# Editing a nanobody against oligoribonuclease

The nanobody covered a surface of oligoribonuclease made up of a cluster of acidic side chains, a helix bearing a tryptophan, and several nearby loops. The structures and binding effects described here were computed, so they are plausible estimates and not measurements.

Target sequence: MTQNANNLVWVDMEMTGLDPDTDKVLEIATIITDAQLNILAEGPVLAIHQPDDVLDNMNEWCVKVHGETGLTQRCRDSQISEQQAAQATLEFLKQWVPEGKAPLCGNSIGQDRRFMVGHMPELEAYFHYRNVDVSTVKELVKRWKPEVLDGFKKKGVHLALDDIRESIAEMAYYREHVFSI

Starting nanobody: QVQLVESGGGLVQPGGSLRLSCAASGFFGESTILYIMGWFRQAPGQGLEAVAAIFDIKDRYYYADSVKGRFTISRDNSKNTLYLQMNSLRAEDTAVYYCAAYIYDPETGSGSIYYWGQGTLVTVSS

Computed backbone of the complex, before any changes:
Amino acid sequence: MTQNANNLVWVDMEMTGLDPDTDKVLEIATIITDAQLNILAEGPVLAIHQPDDVLDNMNEWCVKVHGETGLTQRCRDSQISEQQAAQATLEFLKQWVPEGKAPLCGNSIGQDRRFMVGHMPELEAYFHYRNVDVSTVKELVKRWKPEVLDGFKKKGVHLALDDIRESIAEMAYYREHVFSI
Amino acid sequence: QVQLVESGGGLVQPGGSLRLSCAASGFFGESTILYIMGWFRQAPGQGLEAVAAIFDIKDRYYYADSVKGRFTISRDNSKNTLYLQMNSLRAEDTAVYYCAAYIYDPETGSGSIYYWGQGTLVTVSS
């Protein structure tokens, strides 16, 4: 595969909660698009092993969500560490983007980056420091063209690959309805 | 001093609709962070069941399997009111519905905790 510095790397991570210092990573998935948001490749979808005391001590909403999606059981059964998941993801990225050049893309992707800094530092370092954050565009749409918001509905199912596909679709929706390009 | 006040409960026939509201007040010290806001319910003689929630950071949703496709959670543009639109109601939806918020307040030193409303009764009966 040929690396292209204009390719976009879309990431979603599922966590035990929202605090990078106390919570753990449960799942990571990656999709590569070209600059026009066409999907070029879907990377590995990795459930990360976590001990029972971590999985059982999530807040009640997270216990319900991750239990009902099946992610909690996938994490119990997984033999993959956070470091191994980061390395597998990194090896996938190297096929599609050059080191240090691709921005990190997704919804509220700064939160994912905060987790990567502490939990997956070699993976985090492979990205350019800039983000393409769909939630930033959403914040501007809320303020400048709020009537557009009702035309796109996400399921938000808390599974990394599904949620990435929805992030890409959301950005494409804003490109069509908000941007003059 | 977080307060959650539910309204919109009542008696409705099977197949009917209700819209629950949760008005939030006293929510925000300068440092507090709302993580999750949603609905639980408790039917007579049953335990507490998570119904639906909004996860703030990525606009993600939870719906219990028993309500998917029938209930819709939403939040007003005012950002202080949570709604639960309940359509195609069934007798098994009869319960007290509680609004709940999972909030981080760094000034308490306790991490994140739940705040609860007092509940509103929904009865689905012929």

Residues are numbered sequentially along each chain, not by an antibody scheme. Every edit was made in the nanobody, and each variant was compared with the parent sequence, meaning the best design up to that point.

## Variant 1: Y114L

Y114 in CDR3 lay against target E60 and W61 and hydrogen-bonded to their backbone. Replacing it with leucine left predicted affinity about the same. L114 made no lasting contact, but nanobody Y102 now reached target W61, which may have compensated.

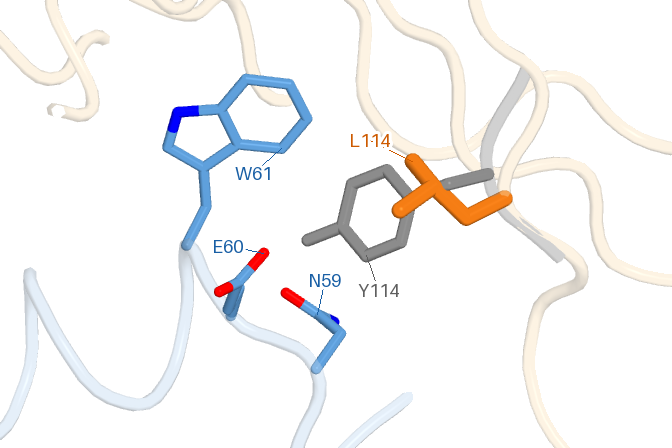
Y114L beside target N59, E60 and W61, with the old side chain gray, the new one orange and target residues blue. The close-ups each come from a single predicted structure, whose polar contacts are dashed; the text follows the consensus of the predictions, so the two can differ.

## Variant 2: G38S

G38 in CDR1 only grazed target W61. The serine variant was expected to bind about as well as the parent sequence. S38 and nanobody Y102 both met that tryptophan, while nanobody F40 and Y114 lost contacts with its helix, so gains and losses perhaps cancelled.

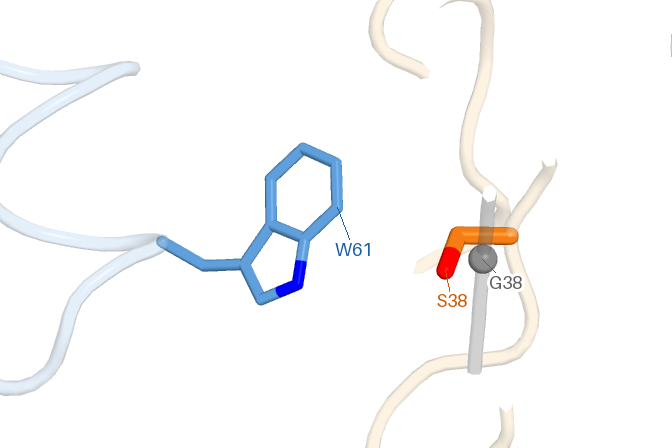
G38S beside target W61.

## Variant 3: R60Y

R60 in CDR2 formed salt bridges with target D12, E14 and D163 and rested against G156 and H158. With tyrosine there, predicted affinity decreased. Y60 hydrogen-bonded to the same acids, but a neutral hydroxyl was probably a poor substitute for a positive charge among clustered carboxylates.

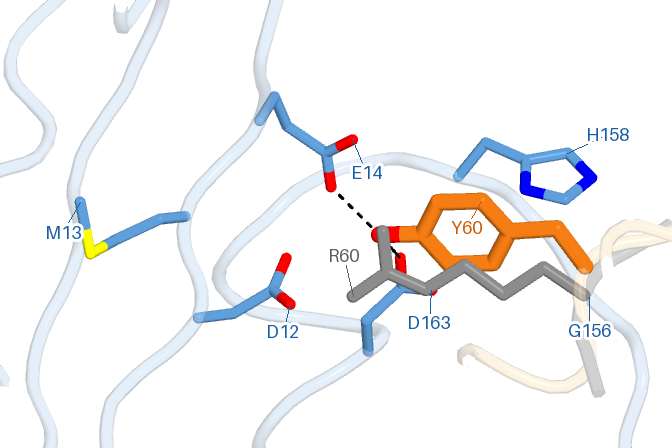
R60Y with target D12, E14, H158 and D163.

## Variant 4: R60Y and Y114L

This variant replaced both the arginine at the target's acidic cluster and the tyrosine on target E60 and W61. Predicted binding was weaker. Y60 touched only target H158, and L114 touched target W61. The single edits suggested that the missing salt bridges were the main cause.

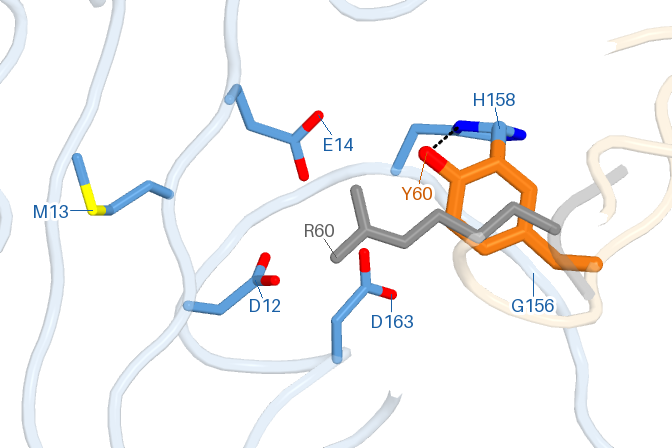
R60Y in the double variant, with target D12, E14, H158 and D163.

## Variant 5: A53G

The methyl group of A53 in CDR2 sat against target W61. Removing it made little difference to predicted affinity. Glycine hardly reached the ring, suggesting that this small contact was dispensable.

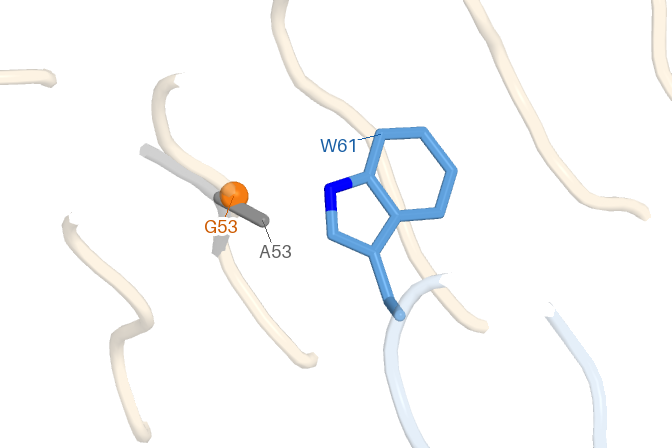
A53G beside target W61.

## Variant 6: A53I and Y114F

A53 and Y114 both touched target W61, and the tyrosine also hydrogen-bonded to the helix backbone. The variant was expected to be a much weaker binder. No reliable bound structure emerged. Isoleucine may have crowded the tryptophan, and phenylalanine lacked the hydroxyl, but neither edit was tested alone.

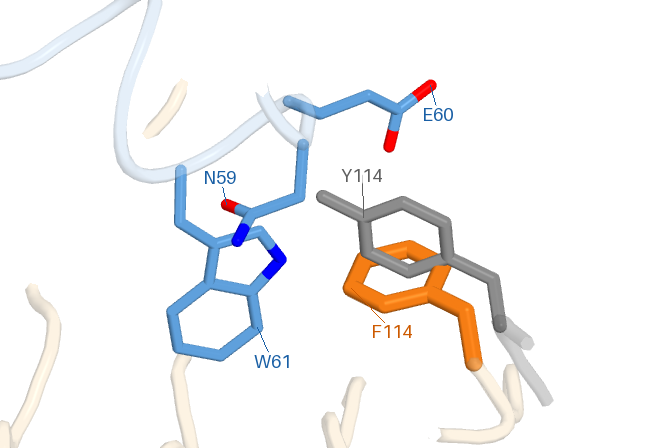
Y114F with target N59, E60 and W61.

## Variant 7: K58T and Y102M

K58 in CDR2 formed salt bridges with target D12 and D112 and touched N107 and S108, while Y102 in CDR3 leaned on target N59. Predicted affinity decreased sharply, and the nanobody could not be placed with confidence. Losing a positive charge at the acidic cluster was a plausible cause, although Y102M may have contributed.

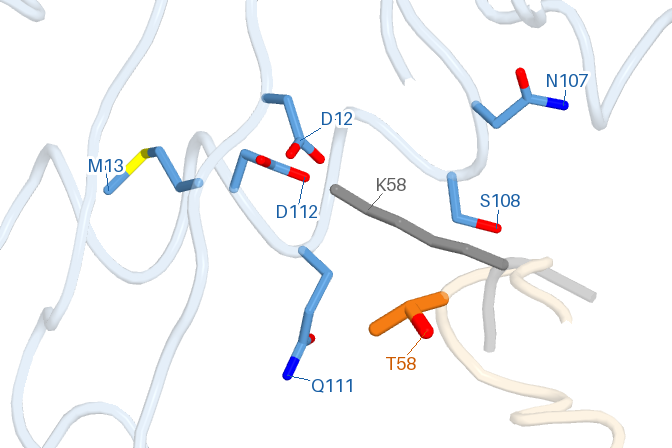
K58T with target D12, N107, S108 and D112.

## Variant 8: R60F

Phenylalanine replaced the arginine that paired with target D12, E14 and D163. Predicted binding was far weaker, with no trustworthy arrangement of the complex. A ring offering neither charge nor a hydrogen-bond donor presumably suited these acids even less than tyrosine did.

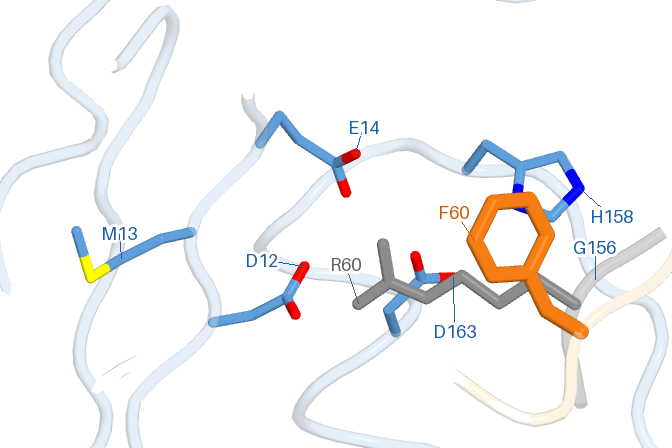
R60F with target D12, E14, H158 and D163.

## Variant 9: Y62E

Y62 in CDR2 lay along target K64, V65 and E68 and hydrogen-bonded to E68. Glutamate greatly decreased predicted affinity. Its contacts were too uncertain to read, but it probably gave up the ring's packing and brought a negative charge close to target E68.

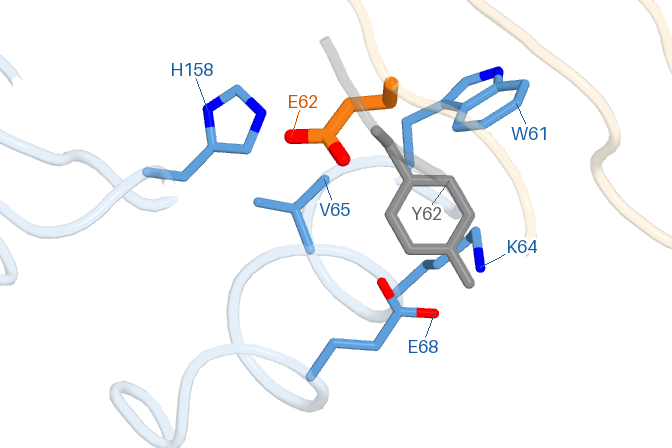
Y62E with target K64, V65 and E68.

## Variant 10: Y35F

The parent sequence was still the starting nanobody, in which Y35 of CDR1 touched target L18. With phenylalanine in its place, predicted affinity increased. F35 contacted target G17, L18 and C62, and nanobody I33 also reached L18. Removing the hydroxyl may have let the ring settle against this largely nonpolar patch. Y35F was carried forward.

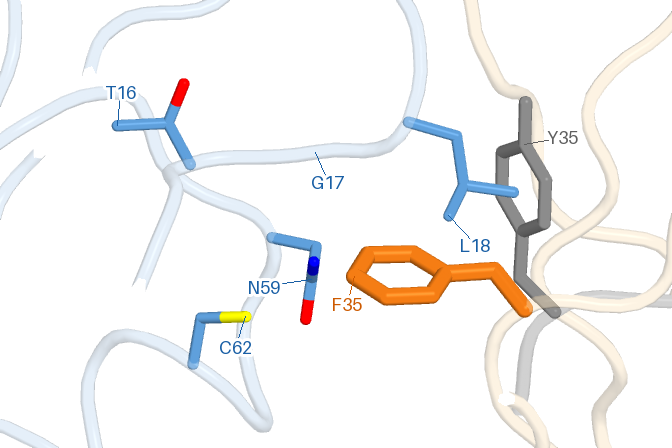
Y35F with target G17, L18 and C62.

## Variant 11: Y114E

In the new parent sequence, Y114 rested on target W61 and hydrogen-bonded to the backbone of target E60. The glutamate variant was expected to be a weaker binder. E114 held no stable contact. Leucine had lost its contacts without a clear penalty, so negative charge near target E60 was a likelier cause than the missing ring.

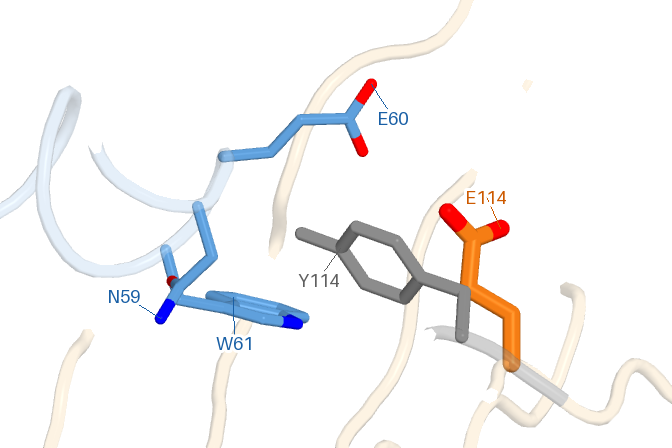
Y114E with target N59, E60 and W61.

## Variant 12: Y61F and Y62W

In CDR2, Y61 made a backbone hydrogen bond to target H158, while Y62 covered target W61, K64, V65 and E68. Predicted binding was stronger with the two edits. F61 kept its bond and added a backbone pairing with target G156. W62 retained the tyrosine's partners, including the hydrogen bond to target E68. Its larger ring may have covered the helix better, though the two effects could not be separated. Both edits joined the parent sequence.

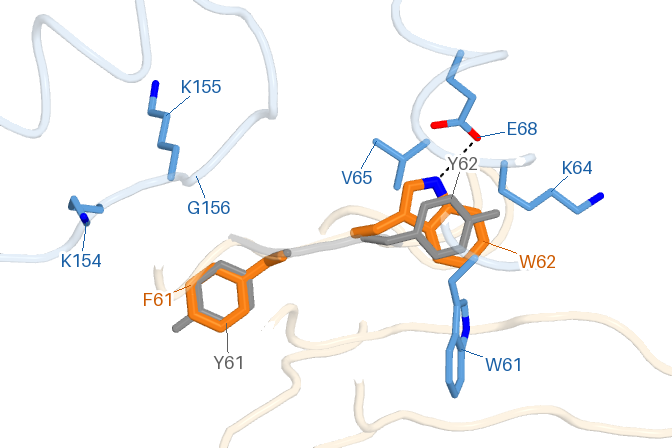
Y61F and Y62W with target W61, K64, V65, E68 and G156.

## Variant 13: Y102D

Y102 in CDR3 rested against target N59. Changing it to aspartate decreased predicted affinity. D102 hydrogen-bonded to N59, but nanobody Y114 lost its bond to the backbone of target E60. The new polar contact apparently did not make up for this loss and for the ring's packing.

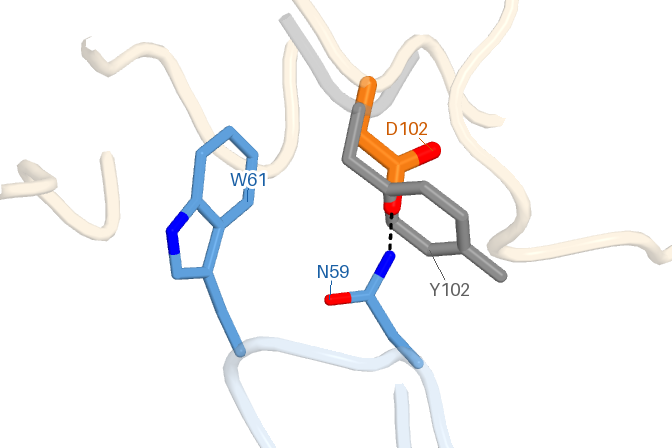
Y102D with target N59 and W61.

## Variant 14: R60L and W62H

R60 bridged the target's acidic cluster, and W62 spanned the target helix from W61 to E68. Editing both made predicted binding much weaker. L60 touched only target H158, while H62 kept target K64, V65 and the hydrogen bond to E68 but no longer reached W61. The lost salt bridges probably mattered, as in the other R60 variants, and the smaller ring may have added to the cost.

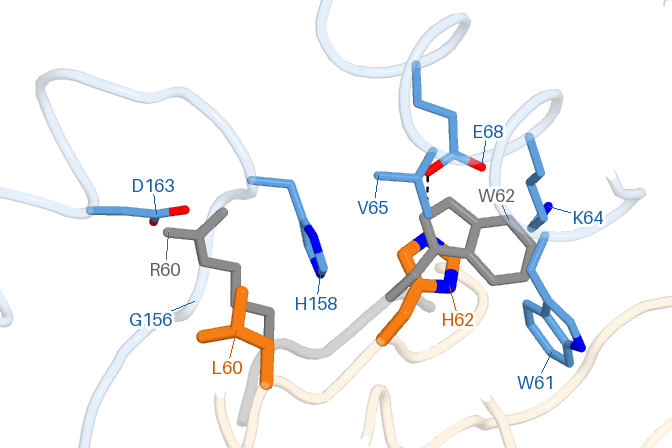
R60L and W62H with target W61, K64, V65, E68, H158 and D163.

## Variant 15: L34W and I57H

L34 in CDR1 brushed target L18, while I57 in CDR2 touched target S108 and Q111 and made a backbone hydrogen bond to S108. Predicted affinity was essentially unchanged. W34 reached target P20, Q111 and R114, and H57 met L18 and Q111. However, the bond to S108 disappeared and nanobody F35 lost its contacts, perhaps offsetting the gains. Neither edit was kept.

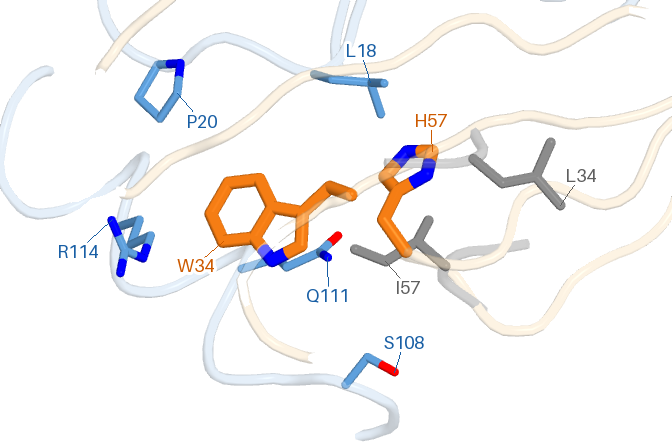
L34W and I57H with target L18, P20, S108, Q111 and R114.

## Variant 16: Y104K

Y104 in CDR3 had no persistent contact with the target. The lysine variant was expected to be a stronger binder. Its own surroundings did not explain this, since K104 lay near target R114, another positive charge. The benefit may have been indirect: nanobody I36 and Y102 gained contact with target L18, and Y102 with target W61, although nanobody F35 left its patch. Y104K was kept.

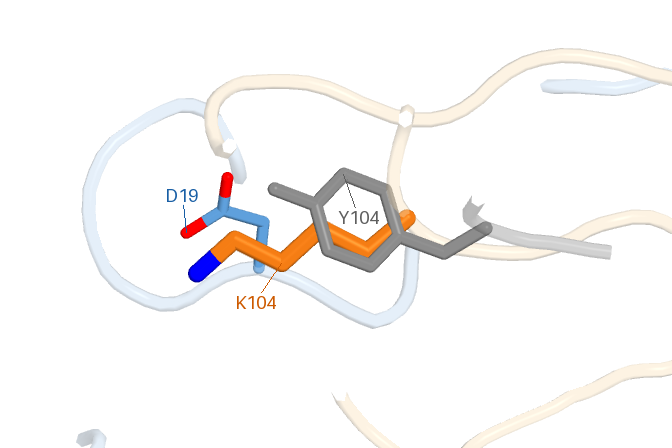
Y104K with target D19.

## The resulting design

The best design carried Y35F, Y61F, Y62W and Y104K. Its predicted binding was far stronger than that of the starting nanobody, and its interface was modelled with confidence.

Final sequence: QVQLVESGGGLVQPGGSLRLSCAASGFFGESTILFIMGWFRQAPGQGLEAVAAIFDIKDRFWYADSVKGRFTISRDNSKNTLYLQMNSLRAEDTAVYYCAAYIKDPETGSGSIYYWGQGTLVTVSS

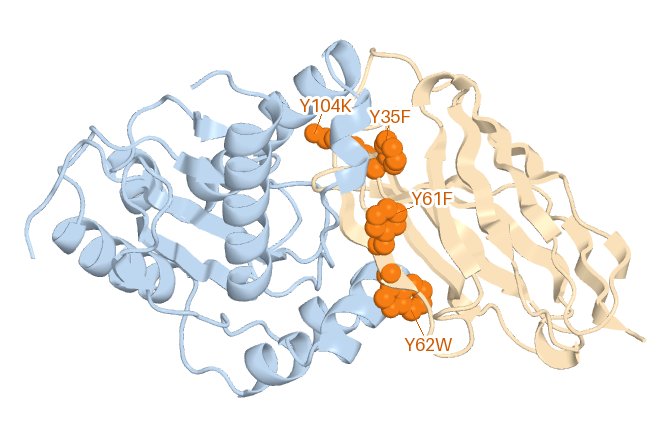
The final complex, with the target pale blue, the nanobody pale orange and the side chains that differ from the start as orange spheres.

## What this target wants from a binder

The predictions favored positive charge facing the target's acidic cluster. The clearest case was nanobody R60, paired with target D12, E14 and D163. Nanobody K58, paired with target D12 and D112, probably served the same role, though it was never edited alone.

Along the target helix, they favored a large aromatic hydrogen-bond donor at nanobody position 62, with tryptophan alongside F61 the best combination tried. Tyrosine was preferred to aspartate at nanobody position 102, phenylalanine to tyrosine at 35, and lysine to tyrosine at 104, the last for unclear reasons. Target W61 was surrounded by nanobody side chains, yet G38S, A53G and Y114L were each tolerated around it.

The changes to avoid, according to the predictions, were neutral replacements for R60, acidic side chains at nanobody positions 62, 102 and 114, and the combination of A53I with Y114F.